Target, a DUF4291 domain-containing protein from Actinomycetes: MNAPYRQVRAVHTDDSITVYQAYSPAVAGPAVAAQRFVPPFKRERMTWIKPSFLWMMYRCGWATKPGQERVLAVEITREGFEWALANSCPSHAGPGADQAAWARRLRRSPVRVQWDPERDLHLNALPYRSVQIGLSREAVDRYIDGWTLSITDITPRVHEIHAALRGGDRDRATELLPAERPYPLPPELVPAVGATPADTGSGPYGAPGTDRAATG

Starting design, a 72-residue helical minibinder: MKNYEDWTYKEFEEKMLDLIIAMQQVKNGDPVDLGKIRILLKLHRQYMKKEDDDDSEEELDEYEEKLKQADK

Predicted starting complex, target first:
């Protein structure tokens, strides 16, 4: 409940971030074997990457949706992820935005960012957002050829979580979820992607009364 | 307007950008041709179904909901 309204949350290391995509076995099998997307993956198309596991589950129906039966955890470089954000345009013009400037940015940017409702374990909408990142044109080539560090088919884990939920074992399902944490965005990217600014009252170290940690 | 069956992916992408901009105009309350926008949205869904491509589905779902609001 206390998450910032628009925060990037992900499994990440000092050097990498994990994003999710779901594809048919025909696309996923070769990608896992090659450790990069290869045909029949169509690099000419826009492709969306999702740091949120539960948002990915919402879209693919726990890997039951035709064409999305395999869920891939794609580990990419932080430099690549941050390049994508630096070269992005929001799918919506913000309040008071110069519409013509936004439209020009939209057409020239190879990356779109969109903030959609985050999902809880039962896929109900939460009052805060998760980010989706749409890669097009040169961004797809960079993702495939320059950013990808590993591709893991996590579909068995997806099935195990889903089965635990159907069996009423919420503790087991929670234990199996990826451990997603706030991703520390470079400060200049916060306004660029419309993320919620960190509390300027020094966050976890700071003076009381500037911004409050919400209670659950 | 060209039938979605004859679209290249590049044409689909350009028309998607047009749709995004038009939907922002709807959100802003600008005068728009809602009938034309609904047709364009339908053609995009048909193209995506033909190509077995649902990566843009989230954007189209949002637009469909917005257009329902614009009828009020």
């Amino acid at each position: 409940m206390n998450a910032p309204y628009r925060q990037v949350r992900a499994v990440h290391t000092d050097d990498s971030i994990t994003v999710y995509q779901a594809y048919s076995p025909a696309v996923a099998g070769p990608a896992v074997a090659a450790q990069r997307f290869v045909p029949p993956f169509k690099r000419e198309r826009m492709t969306w990457i999702k740091p949120s596991f539960l948002w990915m589950m919402y879209r693919c129906g726990w890997a039951t949706k035709p064409g999305q039966e395999r869920v891939l955890a794609v580990e990419i470089t932080r430099e690549g992820f941050e390049w994508a954000l630096a070269n992005s345009c929001p799918s919506h013009a913000g309040p008071g935005a110069d519409q013509a400037a936004w439209a020009r940015r939209l057409r020239r940017s190879p990356v779109r960012v969109q903030w959609d409702p985050e999902r809880d374990l039962h896929l109900n909408a939460l009052p805060y957002r998760s980010v989706q990142i749409g890669l097009s044109r040169e961004a797809v080539d960079r993702y495939i050829d320059g950013w990808t560090l590993s591709i893991t088919d996590i579909t068995p884990r997806v099935h195990e979580i889903h089965a635990a939920l159907r069996g009423g074992d919420r503790d087991r399902a929670t234990e199996l979820l990826p451990a997603e944490r706030p991703y520390p965005l470079p400060p200049e990217l916060v306004p660029a992607v419309g993320a919620t600014p960190a509390d300027t009252g020094s966050g976890p170290y700071g003076a009381p009364g500037t911004d409050r940690a919400a209670t659950g | 307007m060209k039938n979605y069956e004859d679209w290249t992916y590049k044409e689909f992408e350009e028309k998607m950008l047009d749709l995004i901009i038009a939907m922002q105009q709807v959100k802003n309350g600008d005068p728009v041709d809602l009938g034309k926008i609904r047709i364009l949205l339908k053609l995009h869904r048909q193209y995506m179904k033909k190509e077995d491509d649902d990566d843009s589905e989230e954007e189209l779902d949002e637009y469909e909901e917005k257009l329902k609001q614009a009828d009020k």

The site on the target is rich in arginine. One side holds the helical residues Trp102, Ala103, Leu106 and Arg107, close to His92, Ala93 and Arg112. The other holds a loop from Glu44 to Met46, the strand residues Trp48 and Lys50, and the helical Arg59. The binder lays its first helix along the former side, with the helix's Tyr9 reaching the loop, and offers a run of acidic residues around the start of its third helix to the latter. All structures and outcomes here are computed predictions, and none comes from an assay.

Each variant is compared with the template, meaning the best design so far. The first carries Asp54His, in the binder loop leading into the third helix, where the aspartate only grazes target Gln68. It outperforms the starting design in silico and becomes the template. The histidine rests against Gln68, while binder Asp53 loses its salt bridge to target Arg45. The ring probably offers more contact surface, and it may also ease repulsion within this very acidic stretch of the binder.

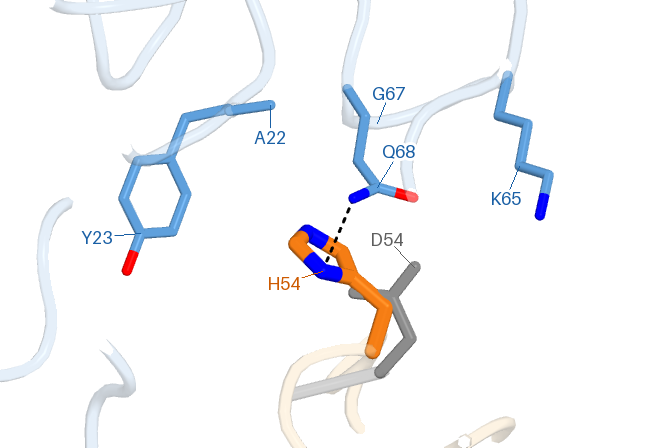
Asp54His beside target Lys65, Gly67 and Gln68, with the old side chain in gray, the new one in orange and target residues in blue. These views use one predicted model apiece and draw its polar contacts as dashes; only those that persist from model to model count as bonds in the text.

Ile20Phe/Glu51Phe/Asp55Tyr introduces three aromatic rings. Binder Ile20 nestles against target Trp102, Leu106 and Arg112. Binder Glu51, in the second helix, pairs with target Lys42 and hydrogen-bonds through its backbone to Arg45, and the loop residue Asp55 lies against target Thr47 and Trp48. Predicted affinity falls steeply, and the template stays. The variant cannot be placed reliably on the target. Crowding at position 20 and the loss of two acids are both plausible causes, but their effects cannot be separated.

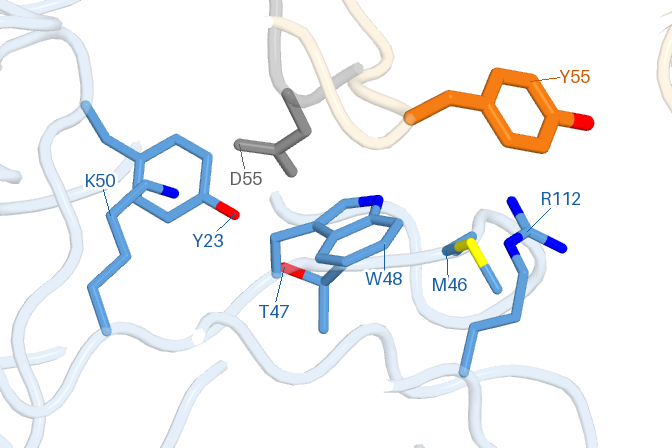
Asp55Tyr, laid onto the template's pose, near target Thr47, Trp48 and Lys50.

Leu17Lys alters a first-helix residue that leans on target Leu106 and Arg107. The variant underperforms badly in silico and is dropped. No dependable binding mode emerges. The likely problem is charge, since lysine brings a positive group close to the target's Arg107 and Arg112.

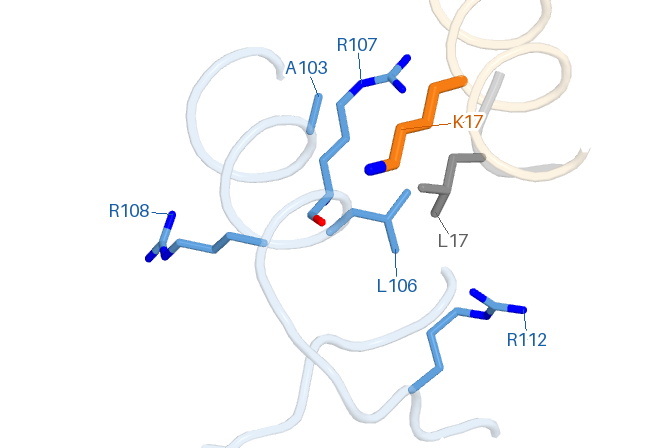
Leu17Lys, laid onto the template's pose, with target Leu106, Arg107 and Arg112.

Leu17Val/Asp53Ile/Glu59Leu shortens that same leucine and removes two acids. Binder Asp53 lies against target Arg45, while Glu59, in the third helix, touches target Trp48 and forms a salt bridge with Arg112. The modelled interface improves, and all three replacements enter the template. Valine keeps the contacts with Leu106 and Arg107, whereas Ile53 only brushes target Arg45 and Leu59 only brushes His92 and Gln114. Binder Glu13 switches from target Arg137 to Arg112, and binder Asp55 gains a salt bridge to target Lys50, although binder Glu51 and Glu58 lose their bonds to target Lys42 and Gln132. The gain may come from this rearranged charge pairing, and no single replacement can claim it.

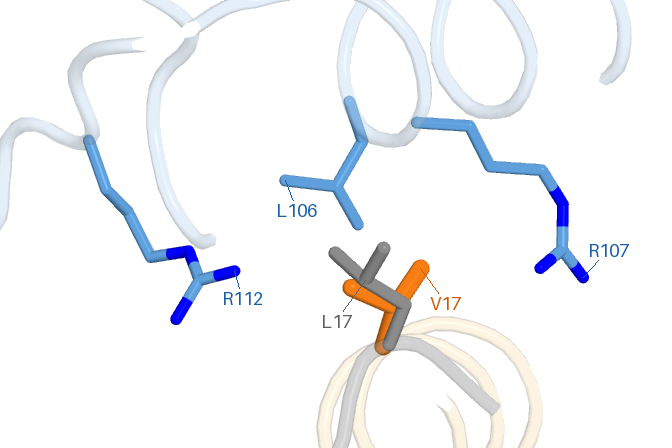
Leu17Val with target Leu106, Arg107 and Arg112.

Tyr9Phe/Glu13Lys changes two first-helix positions. Binder Tyr9 lies along target Glu44 and Arg45 and hydrogen-bonds to the backbone of Met46, and binder Glu13 now pairs with target Arg112. The modelled interface deteriorates severely, so neither replacement is kept. The complex has no trustworthy arrangement to inspect. Phenylalanine lacks the tyrosine hydroxyl and lysine turns an attraction into a repulsion, so either could be responsible.

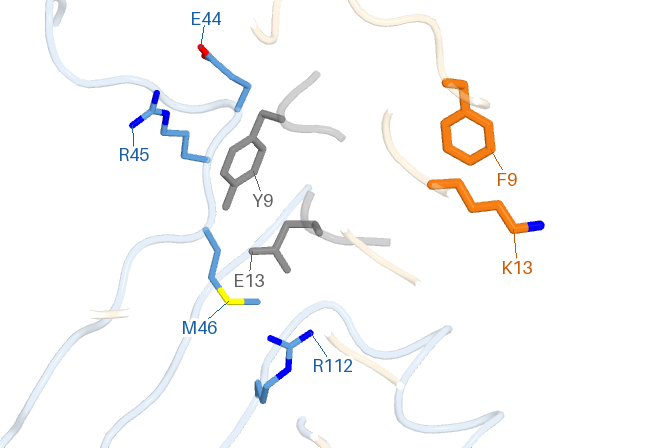
Tyr9Phe/Glu13Lys, laid onto the template's pose, with target Glu44, Arg45, Met46 and Arg112.

Leu59Phe enlarges the binder residue that skims target His92 and Gln114. Predicted affinity is essentially unchanged, and the template keeps its leucine. The ring reaches target Trp48 and Gln114. Binder Asp55 trades its salt bridge with target Lys50 for a hydrogen bond to the Trp48 backbone, and other nearby contacts shift too, so gains and losses seem to cancel.

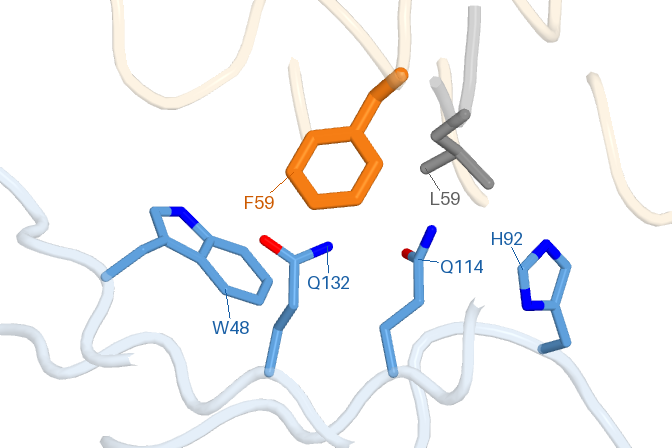
Leu59Phe among target Trp48, His92, Gln114 and Gln132.

Asp18Thr replaces the first-helix aspartate that forms a salt bridge with target Arg107. Predicted affinity drops sharply, and the aspartate stays. The binder's placement becomes uncertain. Threonine gives up the charge pair, and its branched side chain is not well suited to a helix. Both may contribute, though the contacts do not explain the size of the drop.

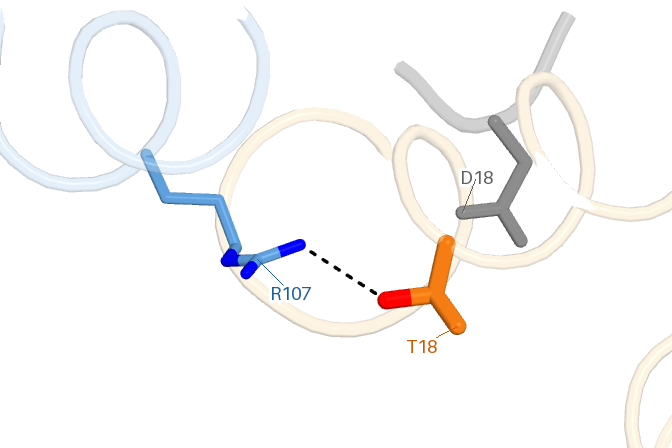
Asp18Thr next to target Arg107.

Tyr9Glu/Asp18Ser/Leu59Ile combines changes to the binder's tyrosine on the target's Glu44 to Met46 loop, its aspartate paired with target Arg107, and its leucine near target His92 and Gln114. This variant underperforms the template by a wide margin in silico and is set aside. It settles into no reliable position. Losing both the aromatic ring and the salt bridge seems a likelier cause than the mild swap at 59, but that is only an inference.

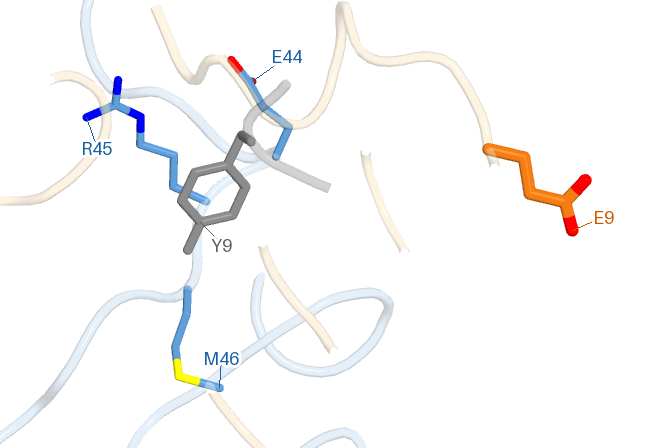
Tyr9Glu, laid onto the template's pose, beside target Glu44, Arg45 and Met46.

Glu57Gly removes a third-helix side chain that forms a salt bridge with target Arg59. The variant performs about as well as the template in silico and is not adopted. Glycine hardly reaches the arginine, while binder Asp55 gains a hydrogen bond to the backbone of target Trp48. The salt bridge apparently contributes little, or the new bond offsets its loss.

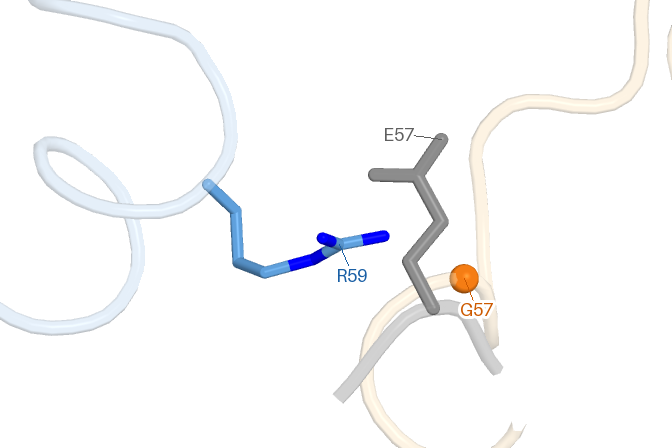
Glu57Gly next to target Arg59.

In Lys27Arg/Glu58Arg/Tyr63Phe, the original first-helix lysine grazes Thr215 and Gly216 at the target's C-terminus. In the binder's third helix, Glu58 rests on target Trp55 and Tyr63 has no lasting target contact. Predicted affinity holds level, leaving the template as it is. Binder Arg27 hydrogen-bonds to target His92, binder Arg58 lies along target Trp55 and Arg59 and pairs with Asp116, and Phe63 still makes no steady contact. Positive charge seems tolerable at 58 because an acidic partner is within reach, yet the extra contacts bring no net gain.

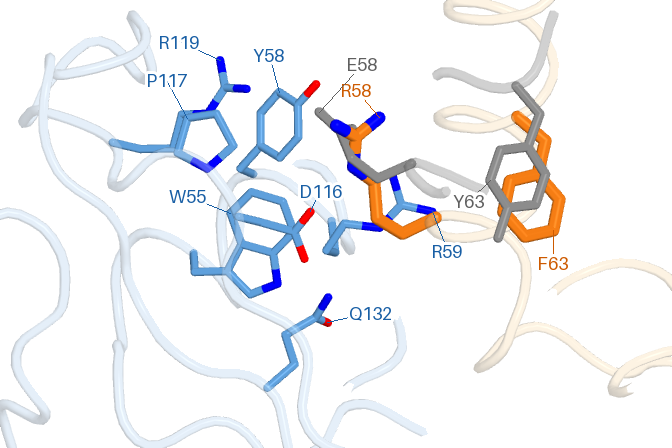
Glu58Arg/Tyr63Phe with target Trp55, Tyr58, Arg59 and Asp116.

Val17Ala/Asp18Asn/Asp55Gly affects the binder's valine against target Leu106 and Arg107, its aspartate paired with Arg107, and its loop aspartate that touches target Trp48 and pairs with Lys50. The modelled interface is neither better nor worse, and nothing is carried forward. Alanine and glycine retain only faint contact, but asparagine hydrogen-bonds to Arg107. Set beside the threonine result, this suggests that position 18 can do without a charge if it keeps an aspartate-like shape and a polar link to the arginine.

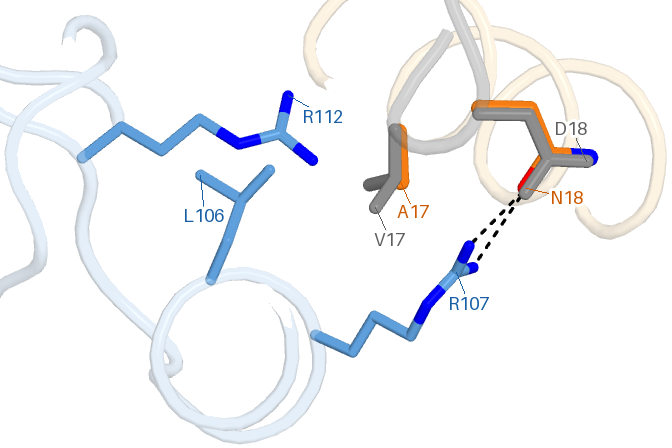
Val17Ala/Asp18Asn with target Leu106, Arg107 and Arg112.

Leu59Ser puts a small polar residue where the binder's leucine lightly meets target His92 and Gln114. Predicted affinity stays about the same, and leucine remains. Serine hydrogen-bonds to Gln114, while binder Asp55 and Glu62 lose their links to target Lys50 and His92. With serine, leucine and phenylalanine performing alike, size appears to matter little here.

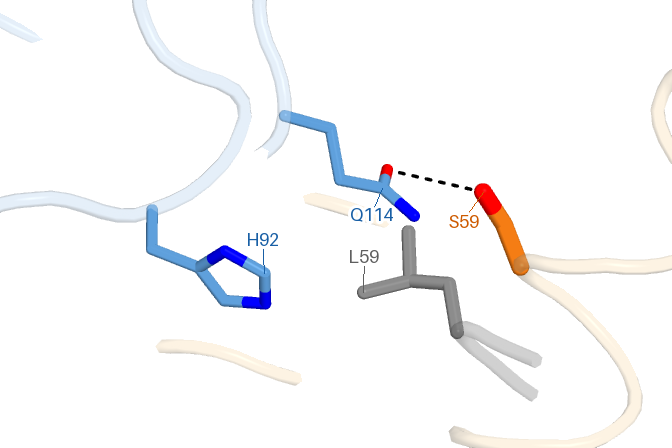
Leu59Ser with target His92 and Gln114.

Tyr9Ile/Glu58His replaces the binder's tyrosine on the target's Glu44 to Met46 loop and its glutamate against target Trp55. The modelled interface deteriorates greatly, and the variant is discarded. No credible docked structure results. Position 58 has already accepted arginine, so suspicion falls on the loss of Tyr9, although it has not been replaced on its own.

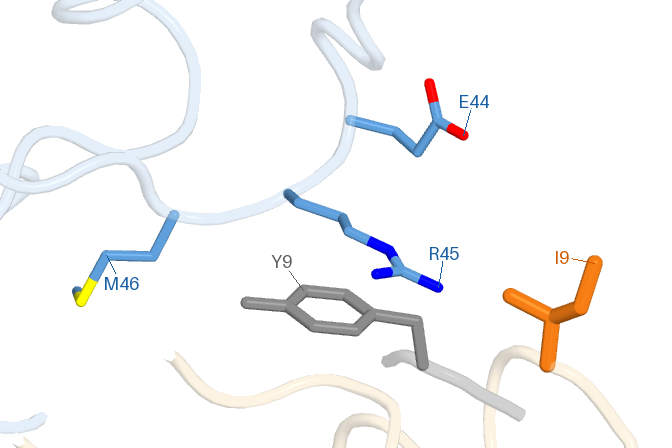
Tyr9Ile, laid onto the template's pose, near target Glu44, Arg45 and Met46.

Val17Asp/Glu58Ser/Leu59Phe changes the binder's contacts with target Leu106 and Arg107, with Trp55, and with His92 and Gln114, respectively. In silico it is on a par with the template, which is retained. Binder Asp17 touches target Arg107 and takes over the Arg112 salt bridge from binder Glu13. Ser58 lies against target Arg59, and the binder's Phe59 meets target Trp48, Ser91 and Gln114. An acid at 17 probably fits the surrounding arginines better than lysine does, but it displaces an existing charge pair.

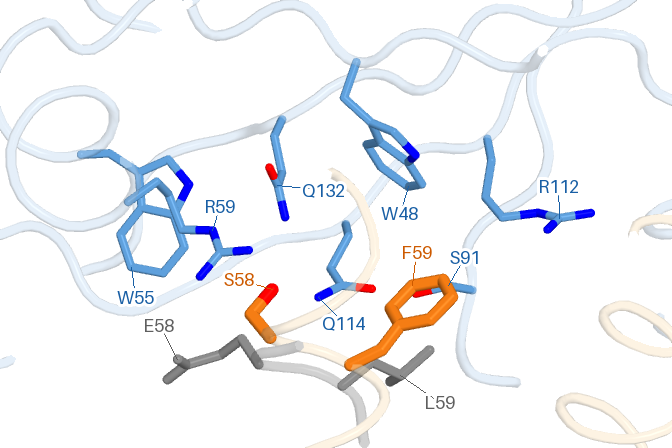
Glu58Ser/Leu59Phe with target Trp48, Trp55, Arg59, Ser91 and Gln114.

Lys27Ile/His44Ile replaces the binder's lysine near target Thr215 and Gly216, along with a second-helix histidine that has no steady target contact. Predicted affinity rises, and this variant becomes the template. Ile27 just brushes target His92, and Ile44 makes no lasting contact. Binder Ile20 gains contact with target Ser91, while binder His54 and Glu62 lose theirs with target Gln68 and His92. These contacts do not readily explain the gain. A steadier binder fold or less positive charge might, and the credit belongs to the pair.

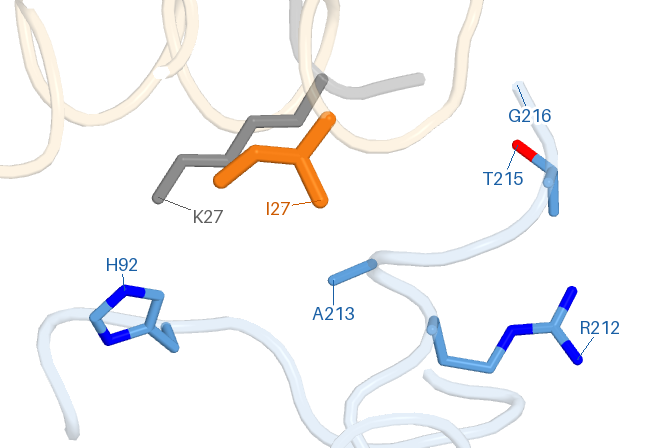
Lys27Ile with target His92, Thr215 and Gly216.

Val17Asp/Leu59Glu places acids where the binder's valine meets target Leu106 and Arg107 and its leucine now rests on target Gln114. The variant underperforms in silico and is not kept. Asp17 again takes target Arg112 from binder Glu13, and binder Ile20 loses contact with target Ser91 and Arg112. Glu59 only skims target His92 and Gln114, without regaining its original salt bridge. The two acids may disturb the local fit while adding no net charge pair.

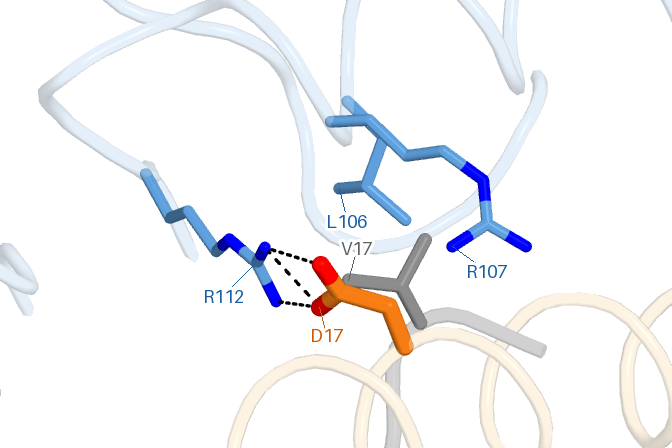
Val17Asp with target Leu106, Arg107 and Arg112.

Asp18Trp/Gln24Phe puts aromatic residues into the first helix. Binder Asp18 pairs with target Arg107, and binder Gln24 lies against target Ala93 and Trp102 while hydrogen-bonding to the Ala93 backbone. Predicted affinity falls, and the template stands. Trp18 finds no steady partner. Phe24 touches target Ala93, Gln99 and Trp102 but cannot make the hydrogen bond, and binder Asn28 loses its own bond to Gln99. The added surface probably fails to repay these polar losses. The binder stays docked without a contact at 18, however, so the lost link to Arg107 seems not to be the whole story for threonine.

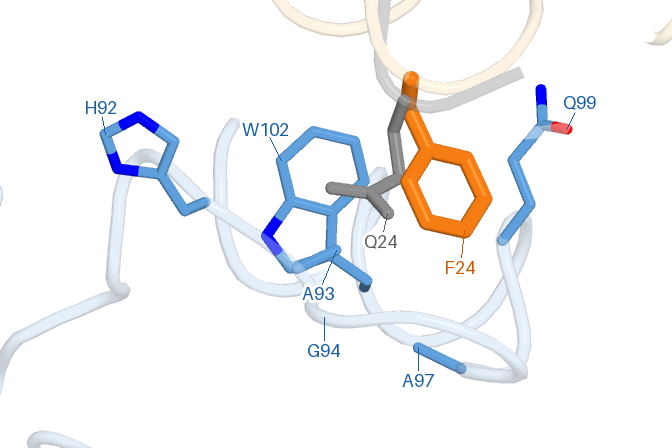
Gln24Phe with target His92, Ala93, Gln99 and Trp102.

The best design carries Leu17Val/Lys27Ile/His44Ile/Asp53Ile/Asp54His/Glu59Leu. It far outperforms the starting design in silico, and its interface is predicted with confidence.

Final design: MKNYEDWTYKEFEEKMVDLIIAMQQVINGDPVDLGKIRILLKLIRQYMKKEDIHDSEELLDEYEEKLKQADK

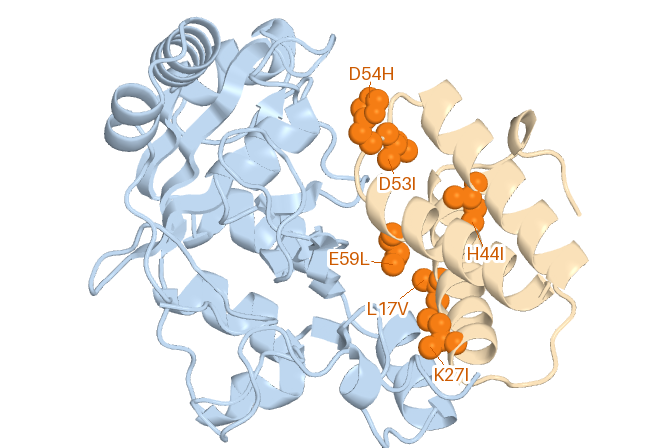
The whole final complex, with the target in pale blue, the binder in pale orange and the side chains that differ from the start as orange spheres.

The predictions favor a binder whose first helix carries the interface. Its Ile20 and Ile21 cover target Trp102 and Leu106, with a modest nonpolar residue such as valine at 17 beside them. Around this core they favor glutamate at 13 for target Arg112, aspartate or possibly asparagine at 18 for Arg107, and glutamine at 24 and asparagine at 28 for hydrogen bonds to Ala93 and Gln99. Tyrosine at 9, which bonds to the target's Met46 backbone, is worth keeping, since every variant lacking it fares far worse, though always alongside other replacements.

On the other side of the site, binder Glu51, Asp55, Glu57 and Glu58 pair with target Arg45, Lys50 and Arg59, but positions 55, 57 and 58 appear forgiving. The predictions favor histidine at 54 and accept uncharged residues of varied size at 59. They also favor isoleucine at 27, 44 and 53, each as part of a combination. They argue against lysine at 17 and threonine at 18 and, less certainly, against lysine at 13, paired acids at 17 and 59, and bulky rings at 18, 20 or 24.